A helical minibinder against a Bacteroides HTH luxR-type protein

The target, an HTH luxR-type domain-containing protein from Bacteroides, or possibly one domain of it: MLSEDLEEKNIRLEERISEFIELLENRDALNQDLVNRNRELKAKLNSHLTIKNEFEEDESFLIIGLELLLLLKKHRYNQFKNETHWLLLYAAINMLYGDISGIVKLVGLTSQEMKVCYLTYIGLNNSEQAEILNLEANTIKKYKNRIRNKLKIEEHIQLSVYLSLLSEPNNK

The starting binder, 79 residues long: SDIGEFMKPIVRAIIEAARRADSEREARRQVREILSKHMRRLRRSGVFDDDTIIEIMLALYRVAKSEIRRMRRERERRH

This is the structural model for those sequences.
């Protein structure tokens, strides 16, 4: 009787899991062909409406951060107007790429240095960062040098390489 | 498909973590840990590009959000 009730609940759980997976697979199967062509419209809608109307809960904030990260990867840069968006973006980057926040917070980076640090961490080049931050590419180089000095990075190690090492080689 | 088979145990773990947790805060913490671990491992494997991994992660977080809201509604109906 009790065992039978648990079995029914497990079957319903498995059915719901299967339904969610089918939805995700169908979305993925429509994937590259349609979603790529409509990615621009989706990003605009998400950046304008979703960010403003999302609320309170930790997973909602991470969803917004992941949407911002997807916009960056799709070269949609006109959505990064306020510092709250940047904080959400940092959280998503730390979660997906590995958390570097402990080290970068300790060295006292300025707001702009933090932005350059995280954009470098996810692989954007100087030109892309300059466009996002509305700066010159040479100014991005100056920020990278300031960050390297604060992190005490050896002269021949690129910032991007250093940040990748922070996220991966520490097995402890 | 390959992506569907990869996602099944993750979706199951998310739903189980949400159902077992004593609070919404604990449910969110466990879901975040599950997703962070699996998505970083997937990204390092090189099987999918970053765009695809982010979309998978978004889909999985939307599942988690829906499940936590369902739990909240059930608790409110009982009390």
């Amino acid at each position: 009787m009790l065992s039978e009730d648990l079995e029914e609940k497990n079957i319903r759980l498995e059915e719901r899991i299967s339904e969610f997976i089918e939805l995700l697979e169908n979305r993925d199967a429509l994937n590259q062909d349609l979603v790529n062509r409509n990615r621009e419209l989706k990003a605009k809608l998400n950046s304008h409406l979703t960010i403003k109307n999302e609320f309170e809960e930790d997973e909602s904030f991470l969803i917004i951060g992941l949407e911002l990260l997807l916009l960056l990867k799709k070269h949609r840069y006109n959505q990064f107007k306020n510092e709250t968006h940047w904080l959400l973006l940092y959280a998503a980057i730390n979660m997906l790429y590995g958390d570097i926040s402990g080290i970068v917070k300790l060295v006292g980076l300025t707001s702009q240095e933090m932005k350059v640090c995280y954009l470098t961490y996810i692989g954007l080049n100087n030109s892309e960062q300059a466009e996002i931050l509305n700066l010159e590419a040479n100014t991005i180089k100056k920020y990278k040098n300031r960050i390297r000095n604060k992190l005490k990075i050896e002269e021949h190690i690129q910032l991007s390489v250093y940040l990748s090492l922070l996220s991966e080689p520490n097995n402890k | 498909s390959d992506i569907g088979e990869f996602m099944k145990p993750i979706v199951r773990a998310i739903i189980e973590a949400a159902r077992r947790a004593d609070s919404e805060r604990e449910a969110r913490r466990q879901v975040r840990e599950i997703l962070s671990k699996h998505m970083r491992r997937l990204r390092r494997s090189g099987v999918f590009d970053d765009d695809t991994i982010i979309e998978i992660m978004l889909a999985l977080y939307r599942v988690a959000k829906s499940e936590i809201r369902r739990m909240r509604r059930e608790r409110e109906r009982r009390h």

The site has two parts. Binder helices 2 and 3 cover a greasy target patch that includes Leu62, Ile63, Leu66, Leu70, Met95 and Leu96, bordered by charged residues. Binder helices 1 and 3 meet the target's N-terminal helix, around Leu13 to Phe20.

Every structure and binding effect here is computed, a judgment of a modelled interface rather than a measurement. Each mutant is made from, and compared with, the best design so far, the incumbent.

Is p.Ile54Leu a predicted gain, loss or neutral change for binding? A large loss. The binder's Ile54, on helix 3, nestles among target Leu66, Leu69, Leu70 and Leu96, whereas the mutant cannot be placed with confidence. Leucine is equally greasy but branches farther from the backbone, so shape may be what matters. The starting design remains the incumbent.

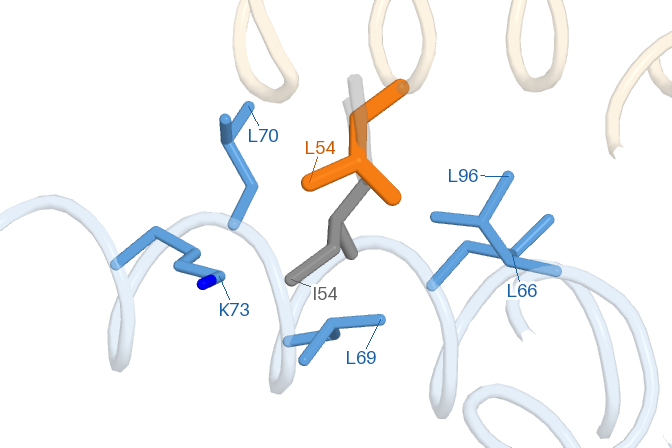
The p.Ile54Leu swap by target Leu66, Leu69, Leu70, Lys73 and Leu96, with the old side chain gray, the new one orange and target residues blue. Only one of the repeated predictions is pictured each time, with dashes for its possible hydrogen bonds; some don't hold up in repeat predictions, and the text doesn't count them.

Does p.Asp50Ala improve predicted binding? No, it makes it far worse. The binder's Asp50, also on helix 3, forms a salt bridge with target Lys73 and a hydrogen bond with target Tyr97. Alanine can make neither, which plausibly explains why no reliable complex emerges. The swap is dropped.

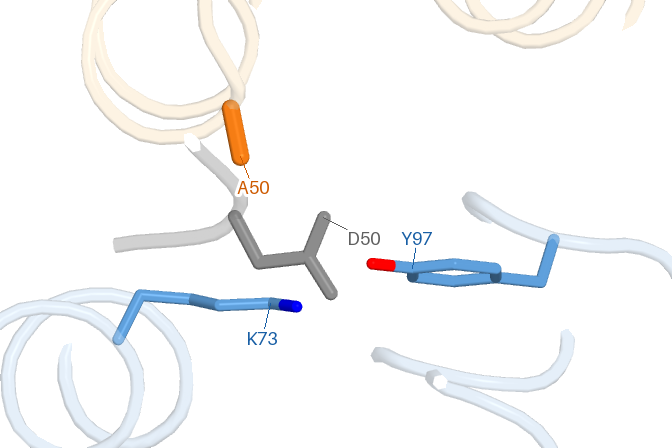
The p.Asp50Ala swap beside target Lys73 and Tyr97.

Is p.Arg12Phe predicted to bind worse than the incumbent? No, it is about equivalent. On binder helix 1, Arg12 pairs with target Glu14, while phenylalanine finds no lasting partner. That salt bridge appears dispensable, but the swap is not kept.

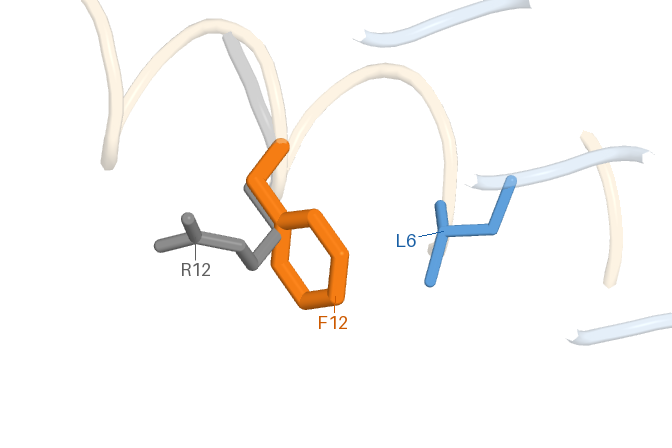
The p.Arg12Phe swap near target Leu6, with the old binder laid onto the new pose.

In which direction does p.Ser36Ala/p.Arg62Tyr push modelled binding? Nowhere much. On binder helix 2, alanine rests against target Met95 as serine does. On helix 3, tyrosine replaces the salt bridge to target Glu67 with a hydrogen bond and leans on target Ile63. These may be even trades, though the two effects cannot be separated. Neither swap stays.

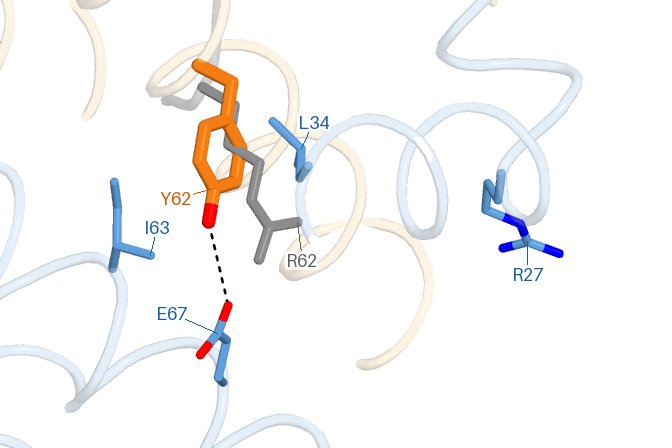
The p.Arg62Tyr swap among target Arg27, Leu34, Ile63 and Glu67.

Does p.Met39Phe cost anything in predicted binding? No, it gains. The binder's Met39, on helix 2, only grazes target Leu96, but phenylalanine lies against both Leu96 and Tyr97. A broad, rigid ring probably covers this surface better than a flexible chain. Nearby, binder Ser36 gains a hydrogen bond to the target backbone while binder Arg40 loses one. This mutant becomes the incumbent.

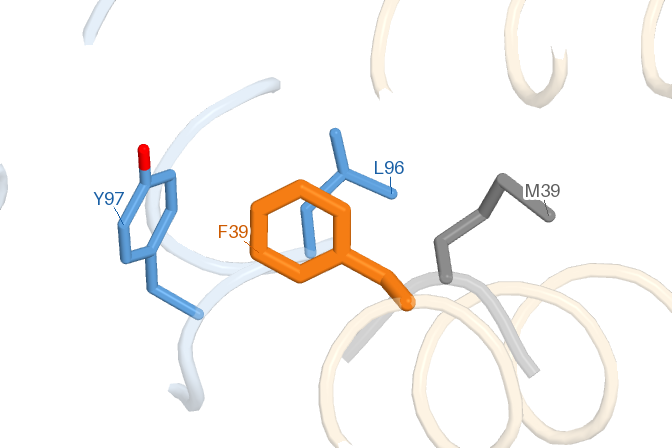
The p.Met39Phe swap beside target Leu96 and Tyr97.

Were the binder to carry p.Asp50Glu, how would it fare? Likely better than the incumbent. Glutamate preserves aspartate's salt bridge to target Lys73 and hydrogen bond to target Tyr97, and its longer chain also presses against that tyrosine. Binder Asp51 picks up a salt bridge to target Lys74. Taken with the alanine result, this suggests the position needs an acid and profits from extra reach. The swap is carried forward.

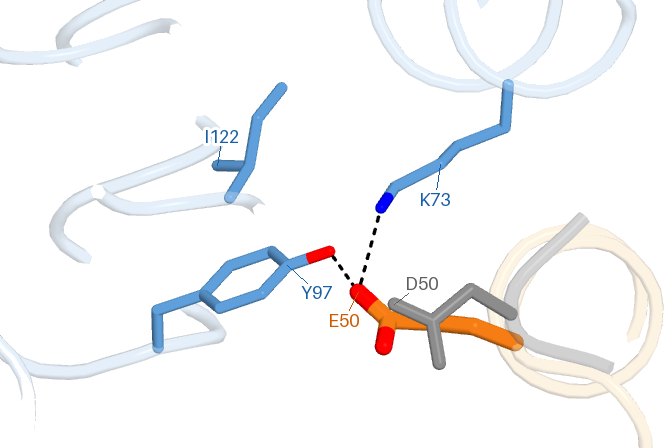
The p.Asp50Glu swap with target Lys73, Tyr97 and Ile122.

Does p.Ala59Tyr/p.Arg70Met count as a gain, a loss or neutral in the prediction? A gain. Both positions lie on binder helix 3. Tyrosine keeps alanine's contact with target Phe20 and adds a hydrogen bond to the backbone of target Arg16. Methionine makes no consistent contact, but removes a positive charge close to target Arg12 and Arg16. The new bond, the eased repulsion or both could be responsible. Both swaps join the incumbent.

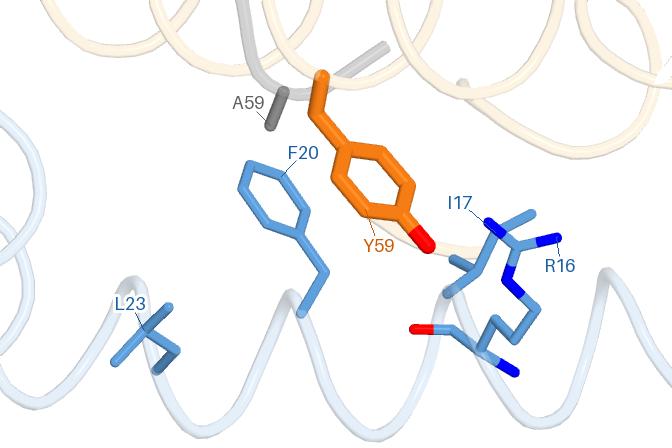
The p.Ala59Tyr swap with target Arg16, Ile17, Phe20 and Leu23.

Is p.Asp51Glu expected to improve binding? No, it is roughly neutral. Either acid at this spot on binder helix 3 pairs with target Lys74. Glutamate adds some packing on the lysine, while binder Leu35 and Tyr61 slip off target Met95. The shorter acid seems sufficient, and it stays.

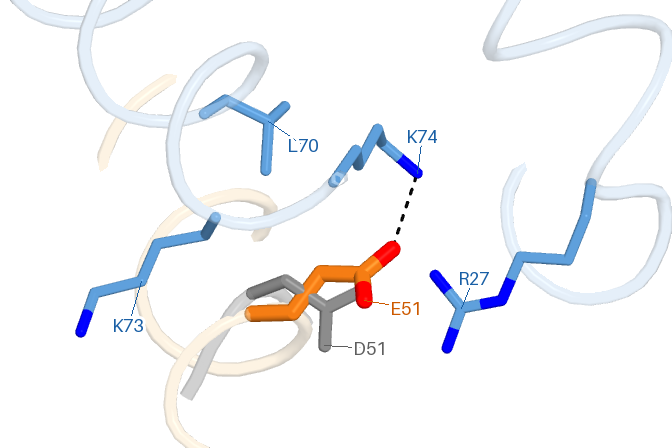
The p.Asp51Glu swap near target Arg27, Leu70, Lys73 and Lys74.

Is p.Arg25Gln a worse binder in the prediction? No, it is about level. Arg25, on binder helix 2, merely brushes target Glu57, and glutamine holds no steady contact, so there is probably little to lose. The incumbent stands.

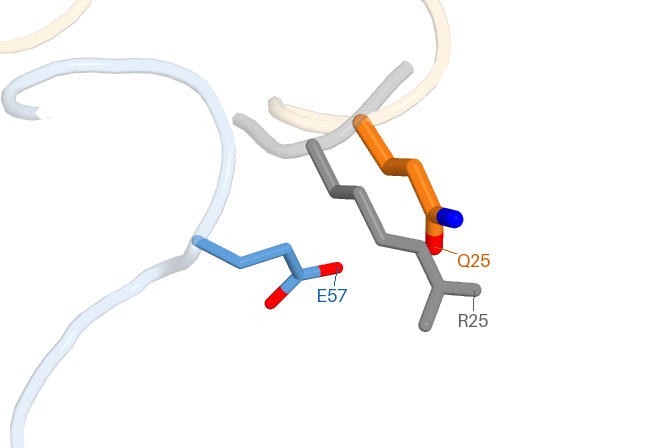
The p.Arg25Gln swap near target Glu57.

Which way does p.Ser36Val/p.Val63Ile move computed binding? Downward. The binder's Ser36 by now hydrogen-bonds to the backbone of target Met95 and Leu96; valine lacks the hydroxyl and simply touches Met95. On helix 3, binder Val63 leans on target Arg16, a contact isoleucine does not sustain. Either swap could be at fault. Alanine at 36 was tolerated in an earlier pair, but before the serine made these bonds. Both swaps are discarded.

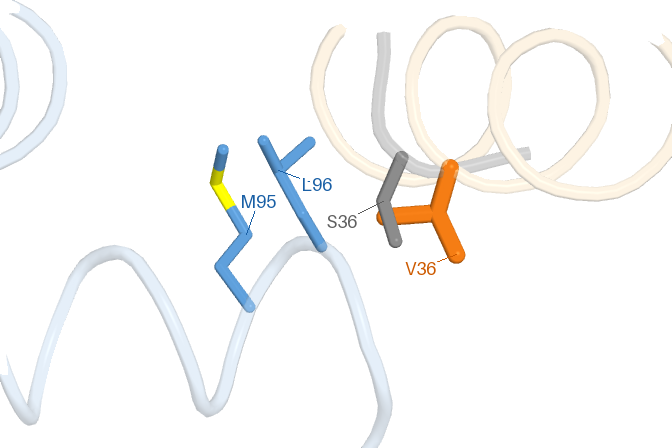
The p.Ser36Val swap beside target Met95 and Leu96.

Does p.Ile15Phe carry a predicted cost? No, binding holds. On binder helix 1, isoleucine touches target Leu13, while phenylalanine reaches target Leu6 and Lys9 instead. One modest contact area seems to substitute for another, and the incumbent is unchanged.

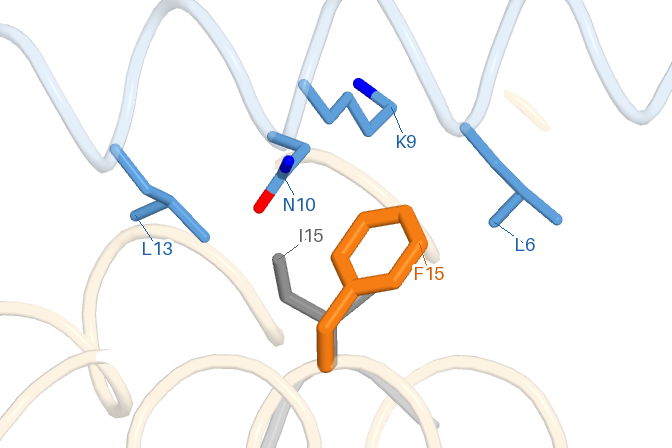
The p.Ile15Phe swap along target Leu6, Lys9, Asn10 and Leu13.

How would a binder carrying p.Arg19Tyr fare? Likely on par with the incumbent. Arg19, on binder helix 1, lies against target Leu6, and tyrosine extends that contact to target Leu2. Covering more of the target's helix tip apparently adds little, and arginine stays.

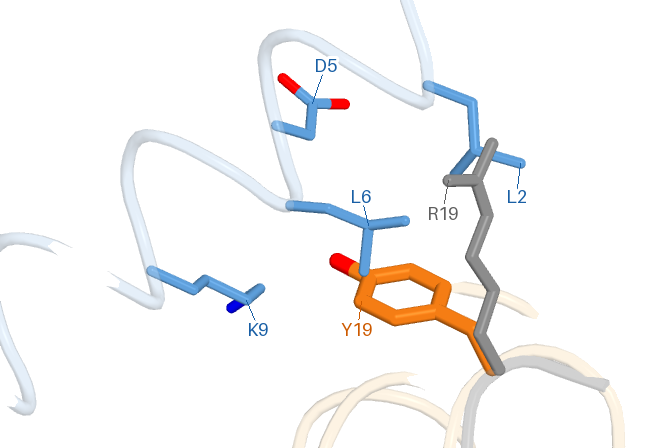
The p.Arg19Tyr swap near target Leu2, Asp5, Leu6 and Lys9.

Gain, loss or neutral: what is predicted for p.Phe39Leu? A loss. The binder's phenylalanine spans target Leu96 and Tyr97, whereas leucine sits on Met95 and Leu96, and binder Arg32 and Leu35 lose hold of Met95. Like methionine, leucine misses Tyr97, suggesting that the ring's reach matters more than greasiness alone. Phenylalanine is retained.

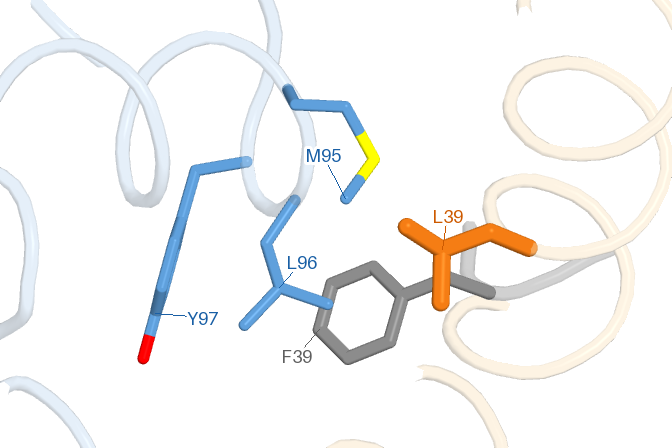
The p.Phe39Leu swap with target Met95, Leu96 and Tyr97.

Does p.Gly4Leu raise predicted binding? No, it stays about level. Near the start of binder helix 1, leucine settles onto target Ile17 and Ile21, which glycine scarcely reaches. Elsewhere, contacts with target Met95 and a salt bridge to target Arg16 lapse, perhaps offsetting the new packing. The swap is left behind.

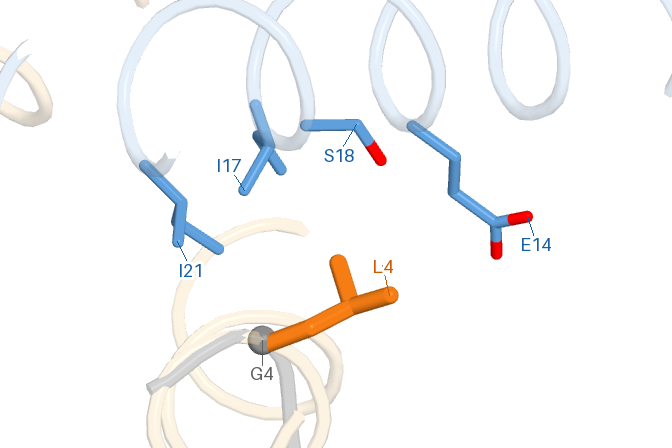
The p.Gly4Leu swap by target Glu14, Ile17, Ser18 and Ile21.

Is p.Arg62Asp modelled to bind worse than the incumbent? No, it is comparable. The binder's Arg62 forms a salt bridge with target Glu67 and touches target Ile63, but also sits against the like-charged target Arg37. Aspartate gives up both attraction and repulsion and hardly reaches Ile63, so the effects may cancel. Arginine remains.

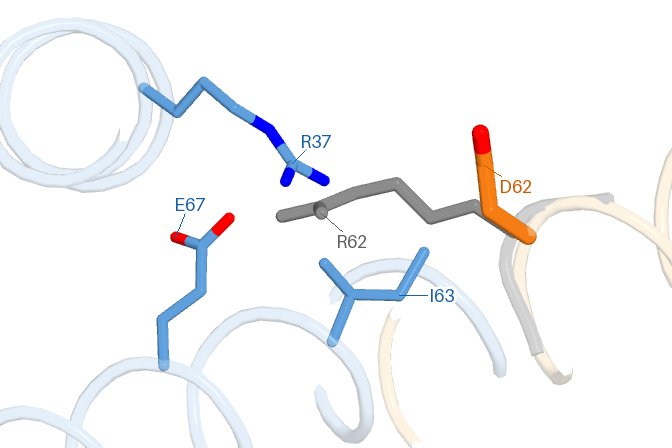
The p.Arg62Asp swap among target Arg37, Ile63 and Glu67.

Where does p.Ile15Leu/p.Ser66Ile take predicted binding? It stays put. Leucine on binder helix 1 keeps the contact with target Leu13 and adds Lys9 and Asn10. At position 66 on helix 3, neither residue engages the target steadily. Binder Glu67 loses its salt bridge to target Arg16, which may balance the added packing. Neither swap is adopted.

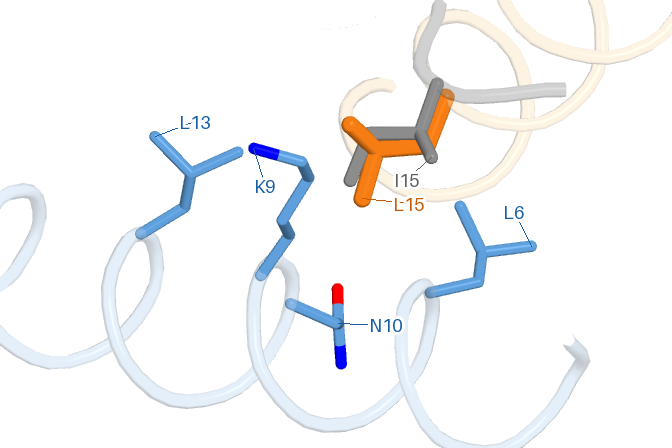
The p.Ile15Leu swap along target Leu6, Lys9, Asn10 and Leu13.

The best design overall carries p.Met39Phe/p.Asp50Glu/p.Ala59Tyr/p.Arg70Met. It has a confidently modelled interface and is predicted to bind far better than the start.

Its sequence: SDIGEFMKPIVRAIIEAARRADSEREARRQVREILSKHFRRLRRSGVFDEDTIIEIMLYLYRVAKSEIRMMRRERERRH

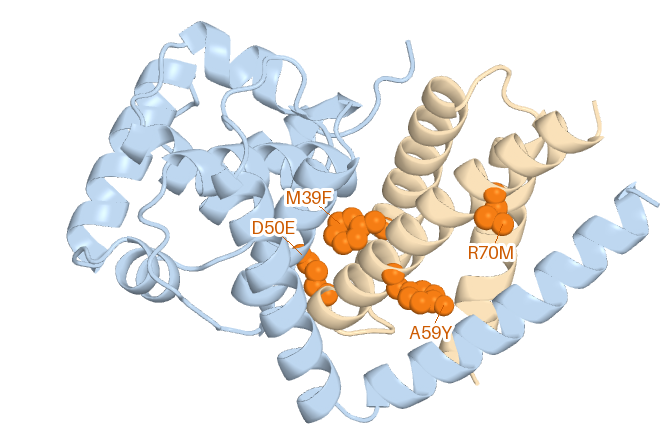
The final complex, with the target pale blue, the binder pale orange and side chains that differ from the start as orange spheres.

What does this target want from a binder? The predictions favor a close fit around target Leu69, Leu70, Lys73, Leu96 and Tyr97. That means isoleucine at binder position 54, an acid at 50, preferably glutamate, and an aromatic ring at 39 that reaches Tyr97. Binder Leu58 and Tyr61, never varied, cover the neighboring greasy surface. Facing the target's N-terminal helix, the predictions favor tyrosine at 59 together with uncharged methionine at 70, a pair tested only jointly.

They disfavor leucine at binder position 54 or 39, removing the acid at 50, and enlarging Ser36 and Val63 together to valine and isoleucine. Binder positions 4, 12, 15, 19, 25, 51 and 62 tolerate the swaps tried without predicted benefit, so extra contact alone does not make a better design here.